# A nanobody against an ASCH domain: leucines among charges

How do you cover a few leucines when charged side chains crowd around them? That is the chemical problem at this site on an ASCH domain-containing protein. Burying hydrocarbon is generally favorable, but a charge that loses its water needs a partner. Every structure and binding effect here is computed, and none is measured.

Here is the target: MWPRIDGLRSLALGTPGELRARLNSLVLAGAKTATAGLTDEYAEEGEELEHVGERLALVDDHDAPVGVVEVTGVDVVRFAEVPWDFARSEGEGDRSIEEWRAGHAAYWARVGTPVTDDSQIVCVRFRLVSARG

And here is our starting nanobody: QVQLVESGGGLVQAGGSLRLSCAASRSIFHRAVVGWYRQAPGKQRELVADILKNVVTKYADSVKGRFTIARDNAKNTAYLQMNSLKPEDTAVYYCNAYDLFYGLFDLWGQGTQVTVSS

The two are predicted to dock like this:
């Protein structure tokens, strides 16, 4: 179960260290308004999907809030069917859905949770509410 | 194969300015952390500055306020503007571009010499 920070479900992006810090900076700059997760991770943690209107605490490696986001959309889709408009909203510099898929497959393999075309992806869209929550 | 080519190094008097350029032979900077590192003789290579997308930058404490990193996506080029140069800034400067998010590349240029005379 993910930590609750000031009553809000935490949003811990990427892996700890440089990746998380840089992903957080993209959210705080308004360049990243979406994140992708795996349904298997939600199940393992005993977490339900986020819902529209839910606020999440964006956290650093110490579970300290660096901002608050509000969920604006939640969809579950097959990895092979993640739409480009979602991938673009992740703000990570991909120029096509093919780049996004190749990069995310490599990422999830590296962290020990490899995906296939049929893997179920949680597509969460959000907006920044405040910095330094 | 993707190549990074640095330019703009040279000899300059203390207090002067130089602008380094790093050009990529393909469009890779759109998703890269692009950085400048330097290595003085007998020292370890150190980060000078980096940039991820035009909104996220880091600087070494020794260069803050004097150096500015930028990139131009249309030209596949990154820049390091170096102002108020000091003899301590003398080093070979290297461009680096790496794929932080996915780990698909980590590329280095050949280096360009910067020499600051007192």
């Amino acid at each position: 179960m993910w930590p609750r920070i000031d009553g809000l479900r935490s949003l811990a992006l990427g892996t700890p260290g440089e990746l998380r810090a840089r992903l957080n900076s993209l959210v705080l700059a308004g360049a990243k308004t979406a994140t992708a997760g795996l349904t298997d991770e939600y199940a393992e943690e005993g977490e339900e999907l986020e819902h529209v209107g839910e606020r999440l605490a964006l956290v650093d490696d110490h579970d300290a809030p660096v901002g608050v986001v509000e969920v604006t959309g939640v969809d579950v889709v097959r990895f092979a069917e993640v739409p480009w408009d979602f991938a673009r909203s992740e703000g990570e510099g991909d120029r096509s859905i093919e780049e996004w898929r190749a990069g995310h497959a490599a990422y999830w393999a590296r962290v020990g949770t490899p995906v296939t075309d049929d893997s179920q992806i949680v597509c969460v869209r959000f907006r920044l509410v405040s910095a330094r929550g | 194969q993707v190549q990074l080519v640095e330019s703009g190094g040279g000899l300059v008097q203390a207090g002067g300015s130089l602008r380094l350029s790093c050009a990529a032979s393909r469009s890779i900077f759109h998703r890269a952390v692009v950085g400048w590192y330097r290595q003085a003789p007998g020292k370890q290579r150190e980060l000078v500055a980096d940039i991820l997308k035009n909104v996220v930058t880091k600087y070494a404490d020794s260069v803050k306020g004097r150096f500015t990193i930028a990139r131009d996506n249309a030209k596949n080029t990154a820049y390091l503007q170096m102002n108020s140069l000091k003899p301590e800034d003398t080093a070979v400067y290297y461009c680096n571009a790496y794929d932080l998010f996915y780990g698909l590349f980590d590329l280095w240029g050949q280096g360009t010499q910067v020499t600051v005379s007192s």

We number each chain sequentially, without an antibody numbering scheme. On the target, one helix presents Leu19, Leu23 and Leu26 beside Glu18 and Arg22. A loop runs from Gly91 to Arg95, followed by helical residues from Glu99 to Arg110. Each round makes swaps in the nanobody's best design so far, the parent sequence.

## The acidic loop and its neighboring helices

Round one pairs K53I with Y98R, and predicted target engagement improves over the starting design. In CDR2, Ile53 gives up lysine's hydrogen bond to the target's Gly91 backbone, but keeps Leu26 and reaches Glu92. In CDR3, Arg98 turns tyrosine's hydrogen bond with the target's Glu18 into a salt bridge, despite lying near positive Arg22. Either could explain the gain, and both are carried forward.

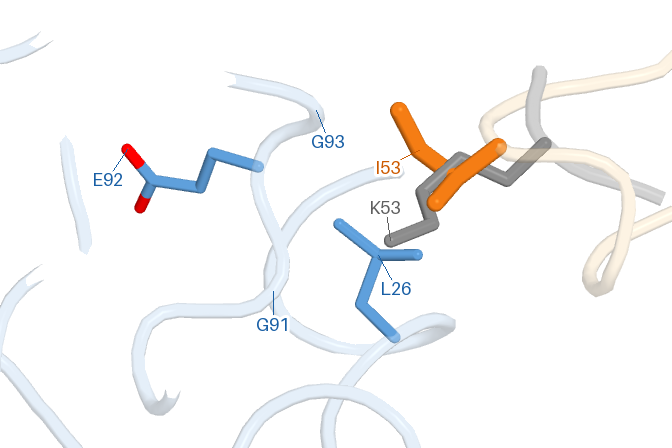
K53I beside target Leu26 and Gly91 to Gly93, with the old side chain gray, the new one orange and target residues blue. The close-ups each come from a single predicted structure, whose polar contacts are dashed; only those that persist from model to model count as bonds in the text.

In round two, the L100E and Y102M variant is predicted to perform far worse than the parent sequence. Leu100 had rested against the target's Glu18, Leu19 and Arg22, while Tyr102 hydrogen-bonded to Asp94 and Arg110. Now the nanobody cannot be placed reliably. A new acid near Glu18 is a plausible cause, though the swaps are not separated.

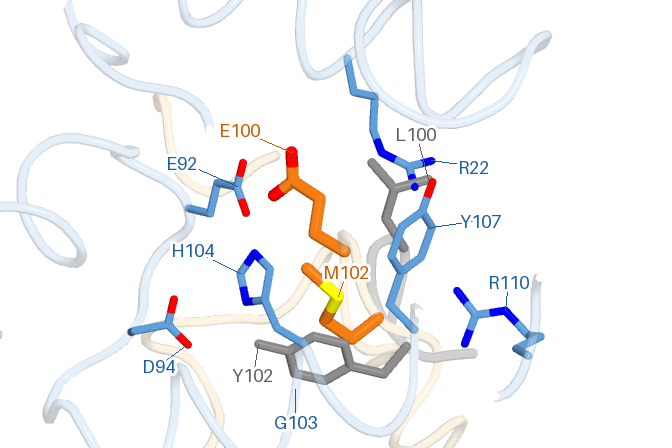
Y102M and L100E, with target residues including Arg22, Asp94 and Arg110.

For R31Y, in round three, the computed effect on binding is strongly unfavorable. Arg31, in CDR1, formed salt bridges with the target's Asp94 and Glu99, whereas tyrosine only grazes Glu92. Some CDR2 contacts fade too. This acidic patch appears to want a positive partner.

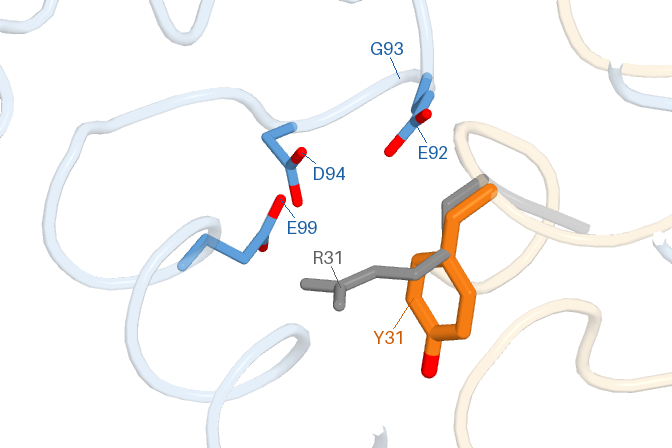
R31Y beside target Glu92, Gly93, Asp94 and Glu99.

Round four combines R31D and I53A, and predicted engagement falls far below the parent sequence, with no dependable binding geometry. Aspartate puts a negative charge where arginine met the target's acids, and alanine shortens the side chain that covered Leu26. Both could hurt.

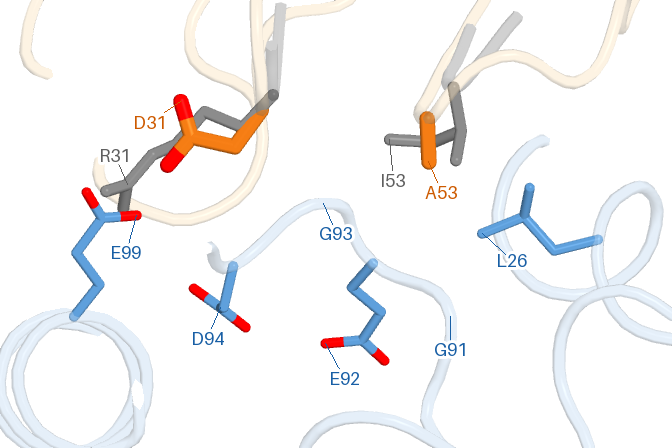
R31D and I53A, with target residues including Leu26, Asp94 and Glu99.

Round five's variant, D50Y with F101G, is expected to do far worse, and its placement is uncertain. Asp50 had a salt bridge to the target's Arg22, and Phe101 lay against Leu19, Leu23 and Glu92. A charge pair and a hydrophobic anchor vanish together, so we cannot divide the blame.

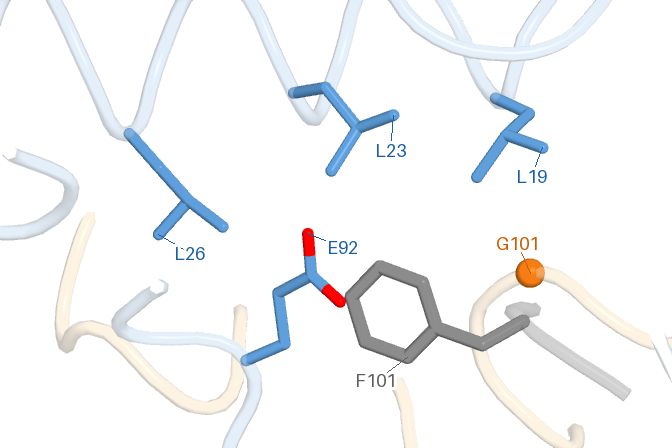
F101G laid onto the earlier design's pose, beside target Leu19, Leu23, Leu26 and Glu92.

## CDR2 and the surface around the target's Leu26

Round six brings I53Y and L100I, with an unfavorable predicted effect on binding. Tyr53 retains isoleucine's contacts and adds hydrogen bonds to the target's backbone at Glu92 and Gly93. Ile100 touches the same residues leucine did. The contacts do not explain the loss, so notice that extra hydrogen bonds guarantee nothing.

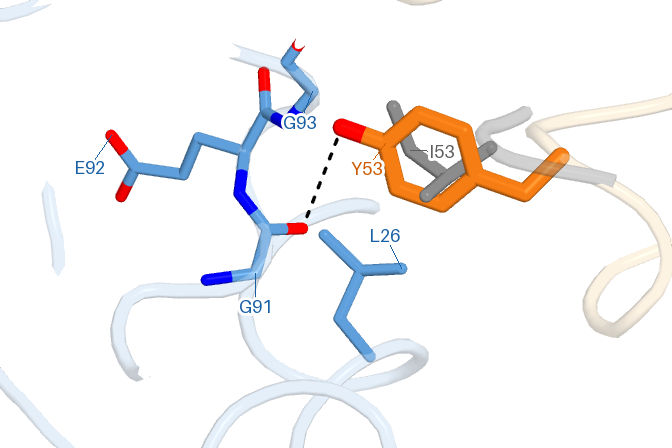
I53Y beside target Leu26, Gly91, Glu92 and Gly93.

With L52F, in round seven, modelled engagement improves on the parent sequence. Like leucine, phenylalanine lies against the target's Arg22 and Leu26, but a flat ring may cover them better. Nearby, the nanobody's Val33, Ile53 and Val55 gain contacts while Val56 loses its own. We keep Phe52.

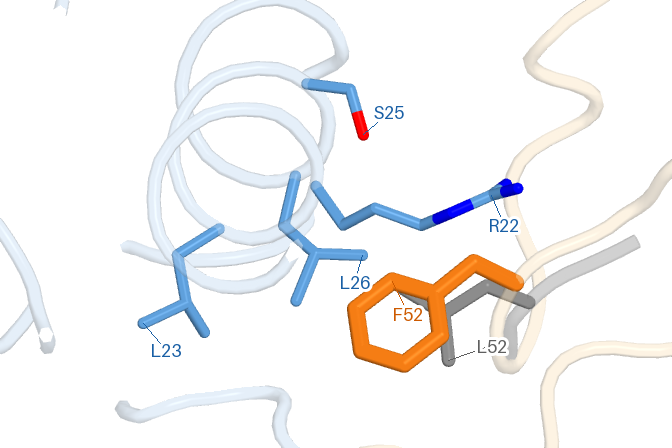
L52F beside target Arg22, Leu23, Ser25 and Leu26.

In round eight, the I53N and T57Q variant is predicted to perform worse. Asn53 trades isoleucine's contacts with the target's Leu26, Glu92 and Gly93 for a hydrogen bond to the Gly91 backbone. Gln57 keeps threonine's bond to Arg22 and adds one to Ser25. Those polar gains may not repay the lost cover on Leu26.

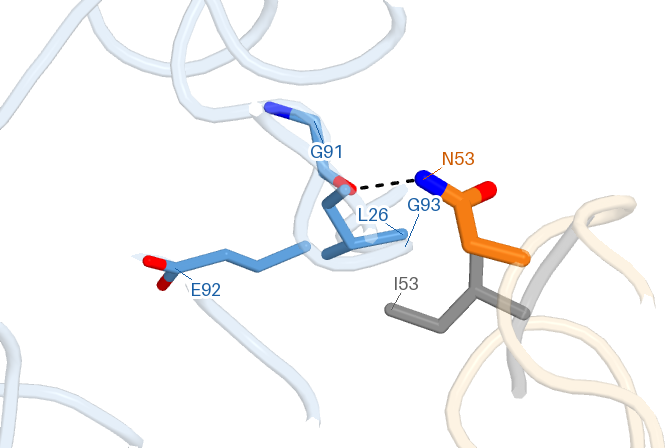
I53N beside target Leu26, Gly91, Glu92 and Gly93.

Round nine tries S27Y with F52I, and the computed effect on binding is strongly unfavorable. In CDR1, Tyr27 leans on the target's Arg95 without serine's hydrogen bond. Ile52 still meets Arg22 but no longer reaches Leu26. Either loss could matter.

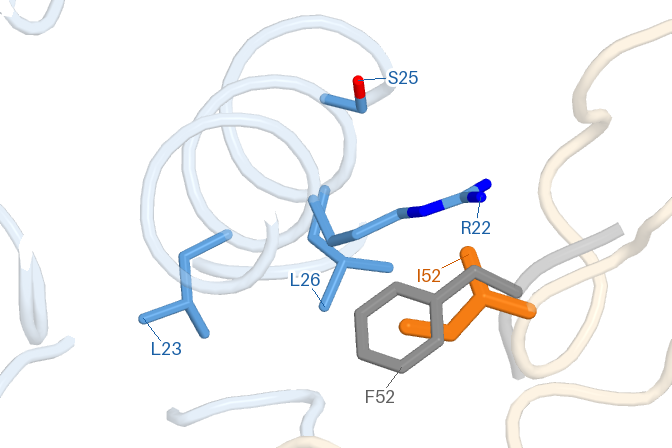
F52I beside target Arg22, Leu23, Ser25 and Leu26.

Round ten is N54D, and predicted engagement drops relative to the parent sequence. Asparagine only brushed the target's Leu26 and Ala31, and aspartate makes no lasting contact. The contacts say little, though a charge may be unwelcome beside these nonpolar residues.

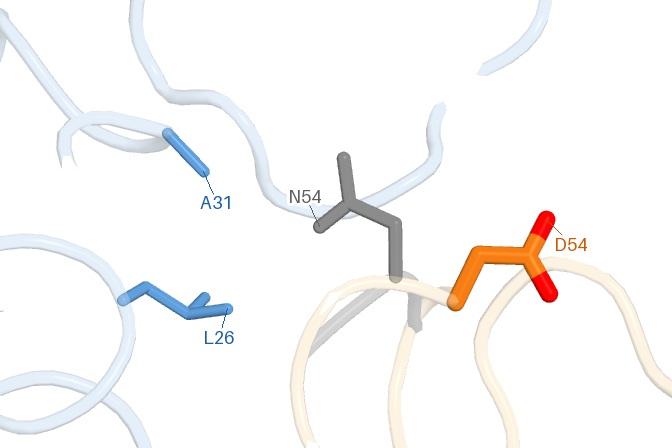
N54D near target Leu26 and Ala31.

## The helix at the target's Tyr107, and the charge pairs

In round eleven, the N54A and Y102L variant is expected to outperform the parent sequence. Ala54 stays as peripheral as asparagine was. Tyr102 by now rests only on the target's Gly103, whereas Leu102 settles against Ala106 and Tyr107. That hydrophobic fit is the likelier explanation, although it is not isolated. Both swaps stay.

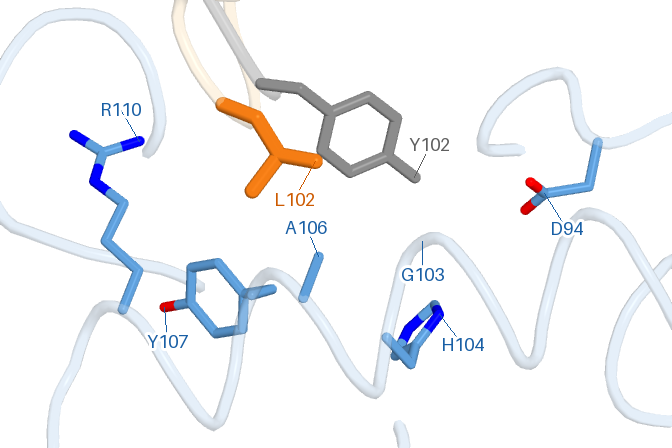
Y102L, with target residues including Gly103, Ala106 and Tyr107.

Round twelve pairs V33Y with L102M, and the predicted effect on binding is about neutral. Tyr33 touches the target's Arg22, as valine did. Met102 keeps Ala106 and Tyr107 and extends to Arg110. Methionine seems tolerable here, which points toward L100E as round two's trouble. The parent sequence stands.

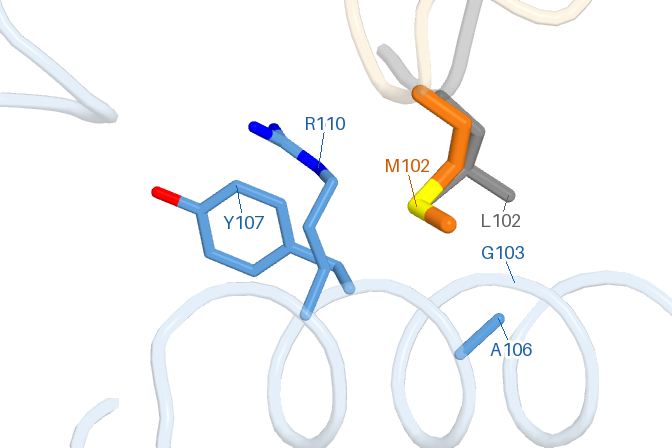
L102M beside target Gly103, Ala106, Tyr107 and Arg110.

Round thirteen makes R31V and F101D. Modelled engagement is greatly reduced, and no trustworthy complex emerges. Valine cannot replace arginine's salt bridge to the target's Asp94, and aspartate puts a charge where phenylalanine met Leu19, Leu23 and Glu92. Each looks costly.

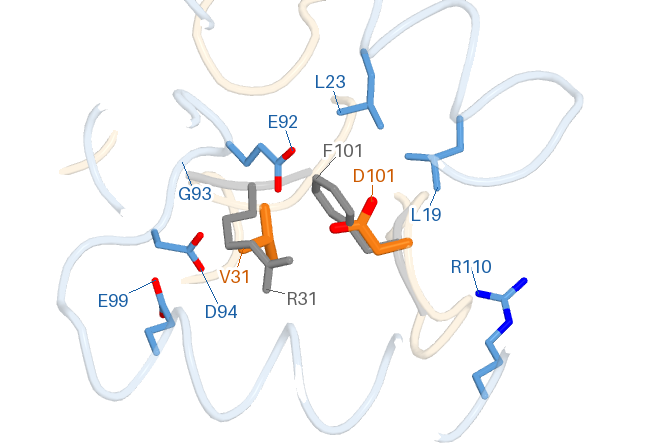
F101D and R31V laid onto the earlier design's pose, with target residues including Leu19, Leu23 and Asp94.

Round fourteen's variant, S27F with D50N, is predicted to fare far worse, with its position on the target unresolved. Phenylalanine lacks the hydroxyl that bonded to the target's Arg95. Asparagine keeps aspartate's shape but loses the charge that paired with Arg22. Either arginine may need its old partner.

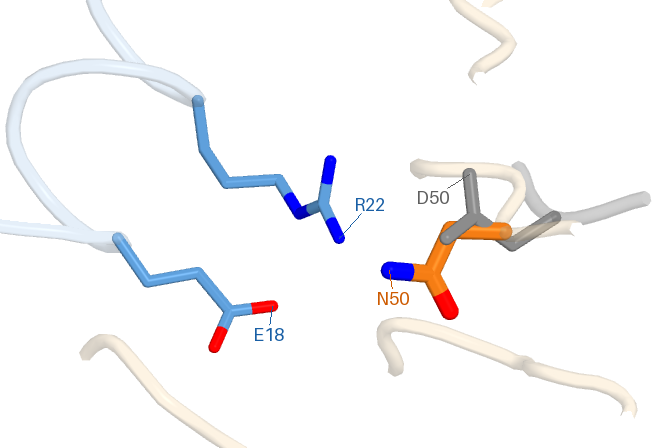
D50N beside target Glu18 and Arg22.

## Around the target's Arg22 and Arg95

For T57A, in round fifteen, the computed effect on binding is favorable. Threonine hydrogen-bonded to the target's Arg22, and alanine hardly reaches it. The contacts do not account for the gain, but perhaps that bond adds little when the arginine already has the nanobody's Asp50. Ala57 joins the parent sequence.

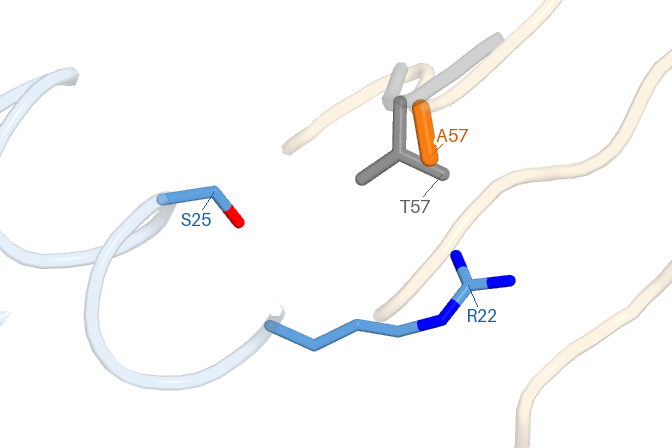
T57A near target Arg22 and Ser25.

Round sixteen combines S27Q and F52L, and predicted engagement is far below the parent sequence. Gln27 preserves the hydrogen bond to the target's Arg95, and Leu52 still touches Arg22 and Leu26. Elsewhere, the nanobody's Arg31 and Val55 lose some packing. Undoing round seven probably contributes, but the contacts hardly explain so large a drop.

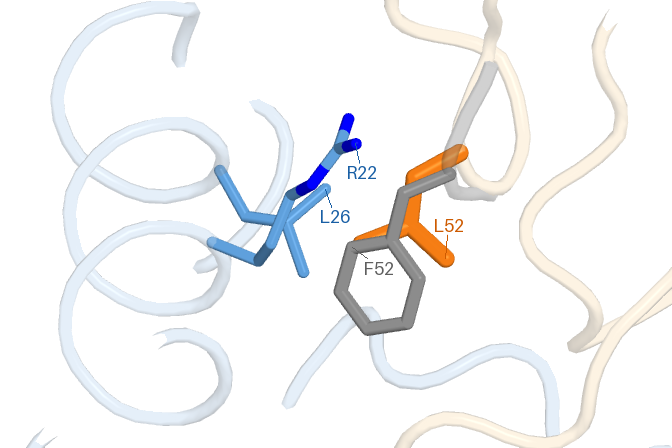
F52L beside target Arg22 and Leu26.

In round seventeen, the L100V and F101Q variant is expected to perform worse. Val100 keeps the target's Glu18 but loses Leu19 and Arg22. Gln101 retains Leu19 and bonds to the Glu92 backbone, but lets go of Leu23. Thinner cover over the leucines is a reasonable explanation.

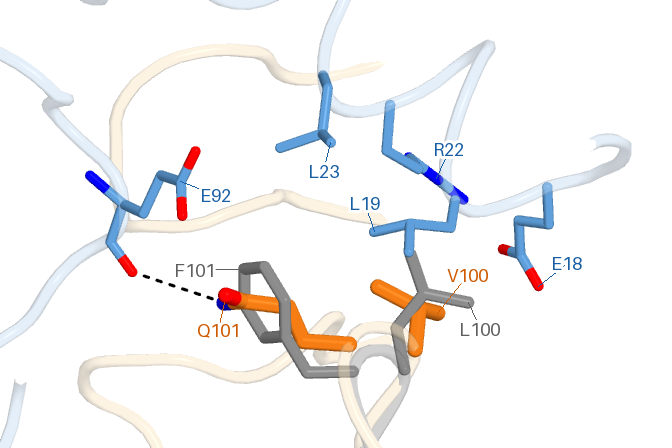
F101Q and L100V beside target Glu18, Leu19, Arg22, Leu23 and Glu92.

Round eighteen is H30D, and its predicted effect on binding is unfavorable. In CDR1, histidine touched and hydrogen-bonded to both Arg95 and Glu99 of the target. Aspartate gains a salt bridge to Arg95 but abandons Glu99. Between opposite charges, a side chain that serves both seems preferable.

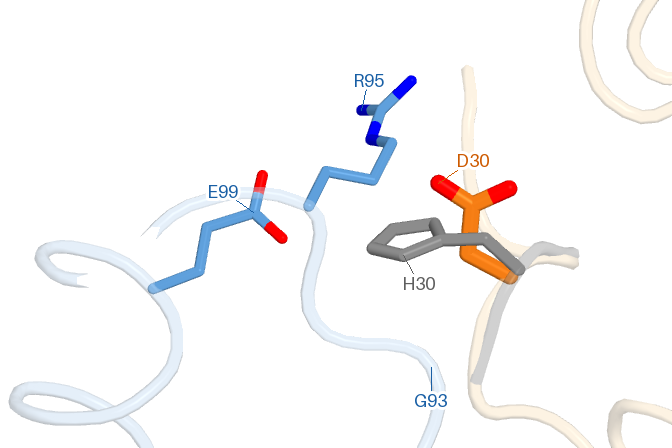
H30D beside target Gly93, Arg95 and Glu99.

## What this target asks of a binder

The best design overall comes from round fifteen and carries L52F, K53I, N54A, T57A, Y98R and Y102L. It is predicted to bind far better than the start, with a confidently modelled interface.

Here is its sequence: QVQLVESGGGLVQAGGSLRLSCAASRSIFHRAVVGWYRQAPGKQRELVADIFIAVVAKYADSVKGRFTIARDNAKNTAYLQMNSLKPEDTAVYYCNARDLFLGLFDLWGQGTQVTVSS

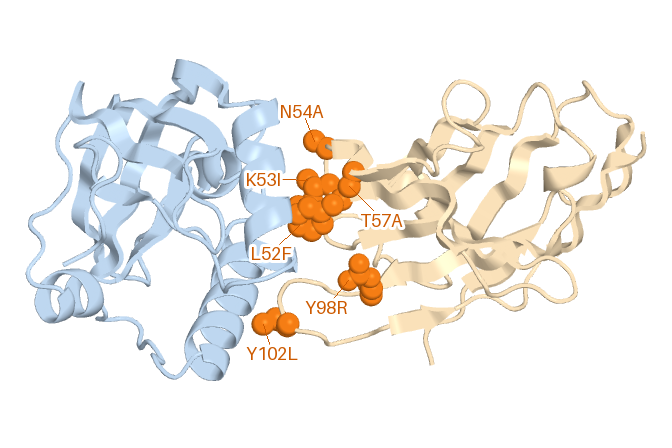
The final complex, with the target pale blue, the nanobody pale orange and the side chains that differ from the start as orange spheres.

So, back to our leucines. The predictions favor substantial hydrophobic side chains over them: the nanobody's Phe52 and Ile53 on the target's Leu26, and its Leu100 and Phe101 across Leu19 and Leu23. Beside these, the nanobody's Leu102 suits the target's Ala106 and Tyr107.

Around that core, they favor matched partners: the nanobody's Arg31 for the target's Asp94, Asp50 for Arg22, Arg98 for Glu18, His30 between Arg95 and Glu99, and a small Ser27 beside Arg95. The evidence is most direct for Phe52, Arg31, His30 and the peripheral Ala57, since most other positions change only in pairs.

The predictions argue against removing the positive charge at binder position 31, adding an acid at 30 or 54, and making the hydrophobic core smaller or more polar. At the edge, at 54 and 57, they favor a small, neutral side chain, even where that gives up a hydrogen bond.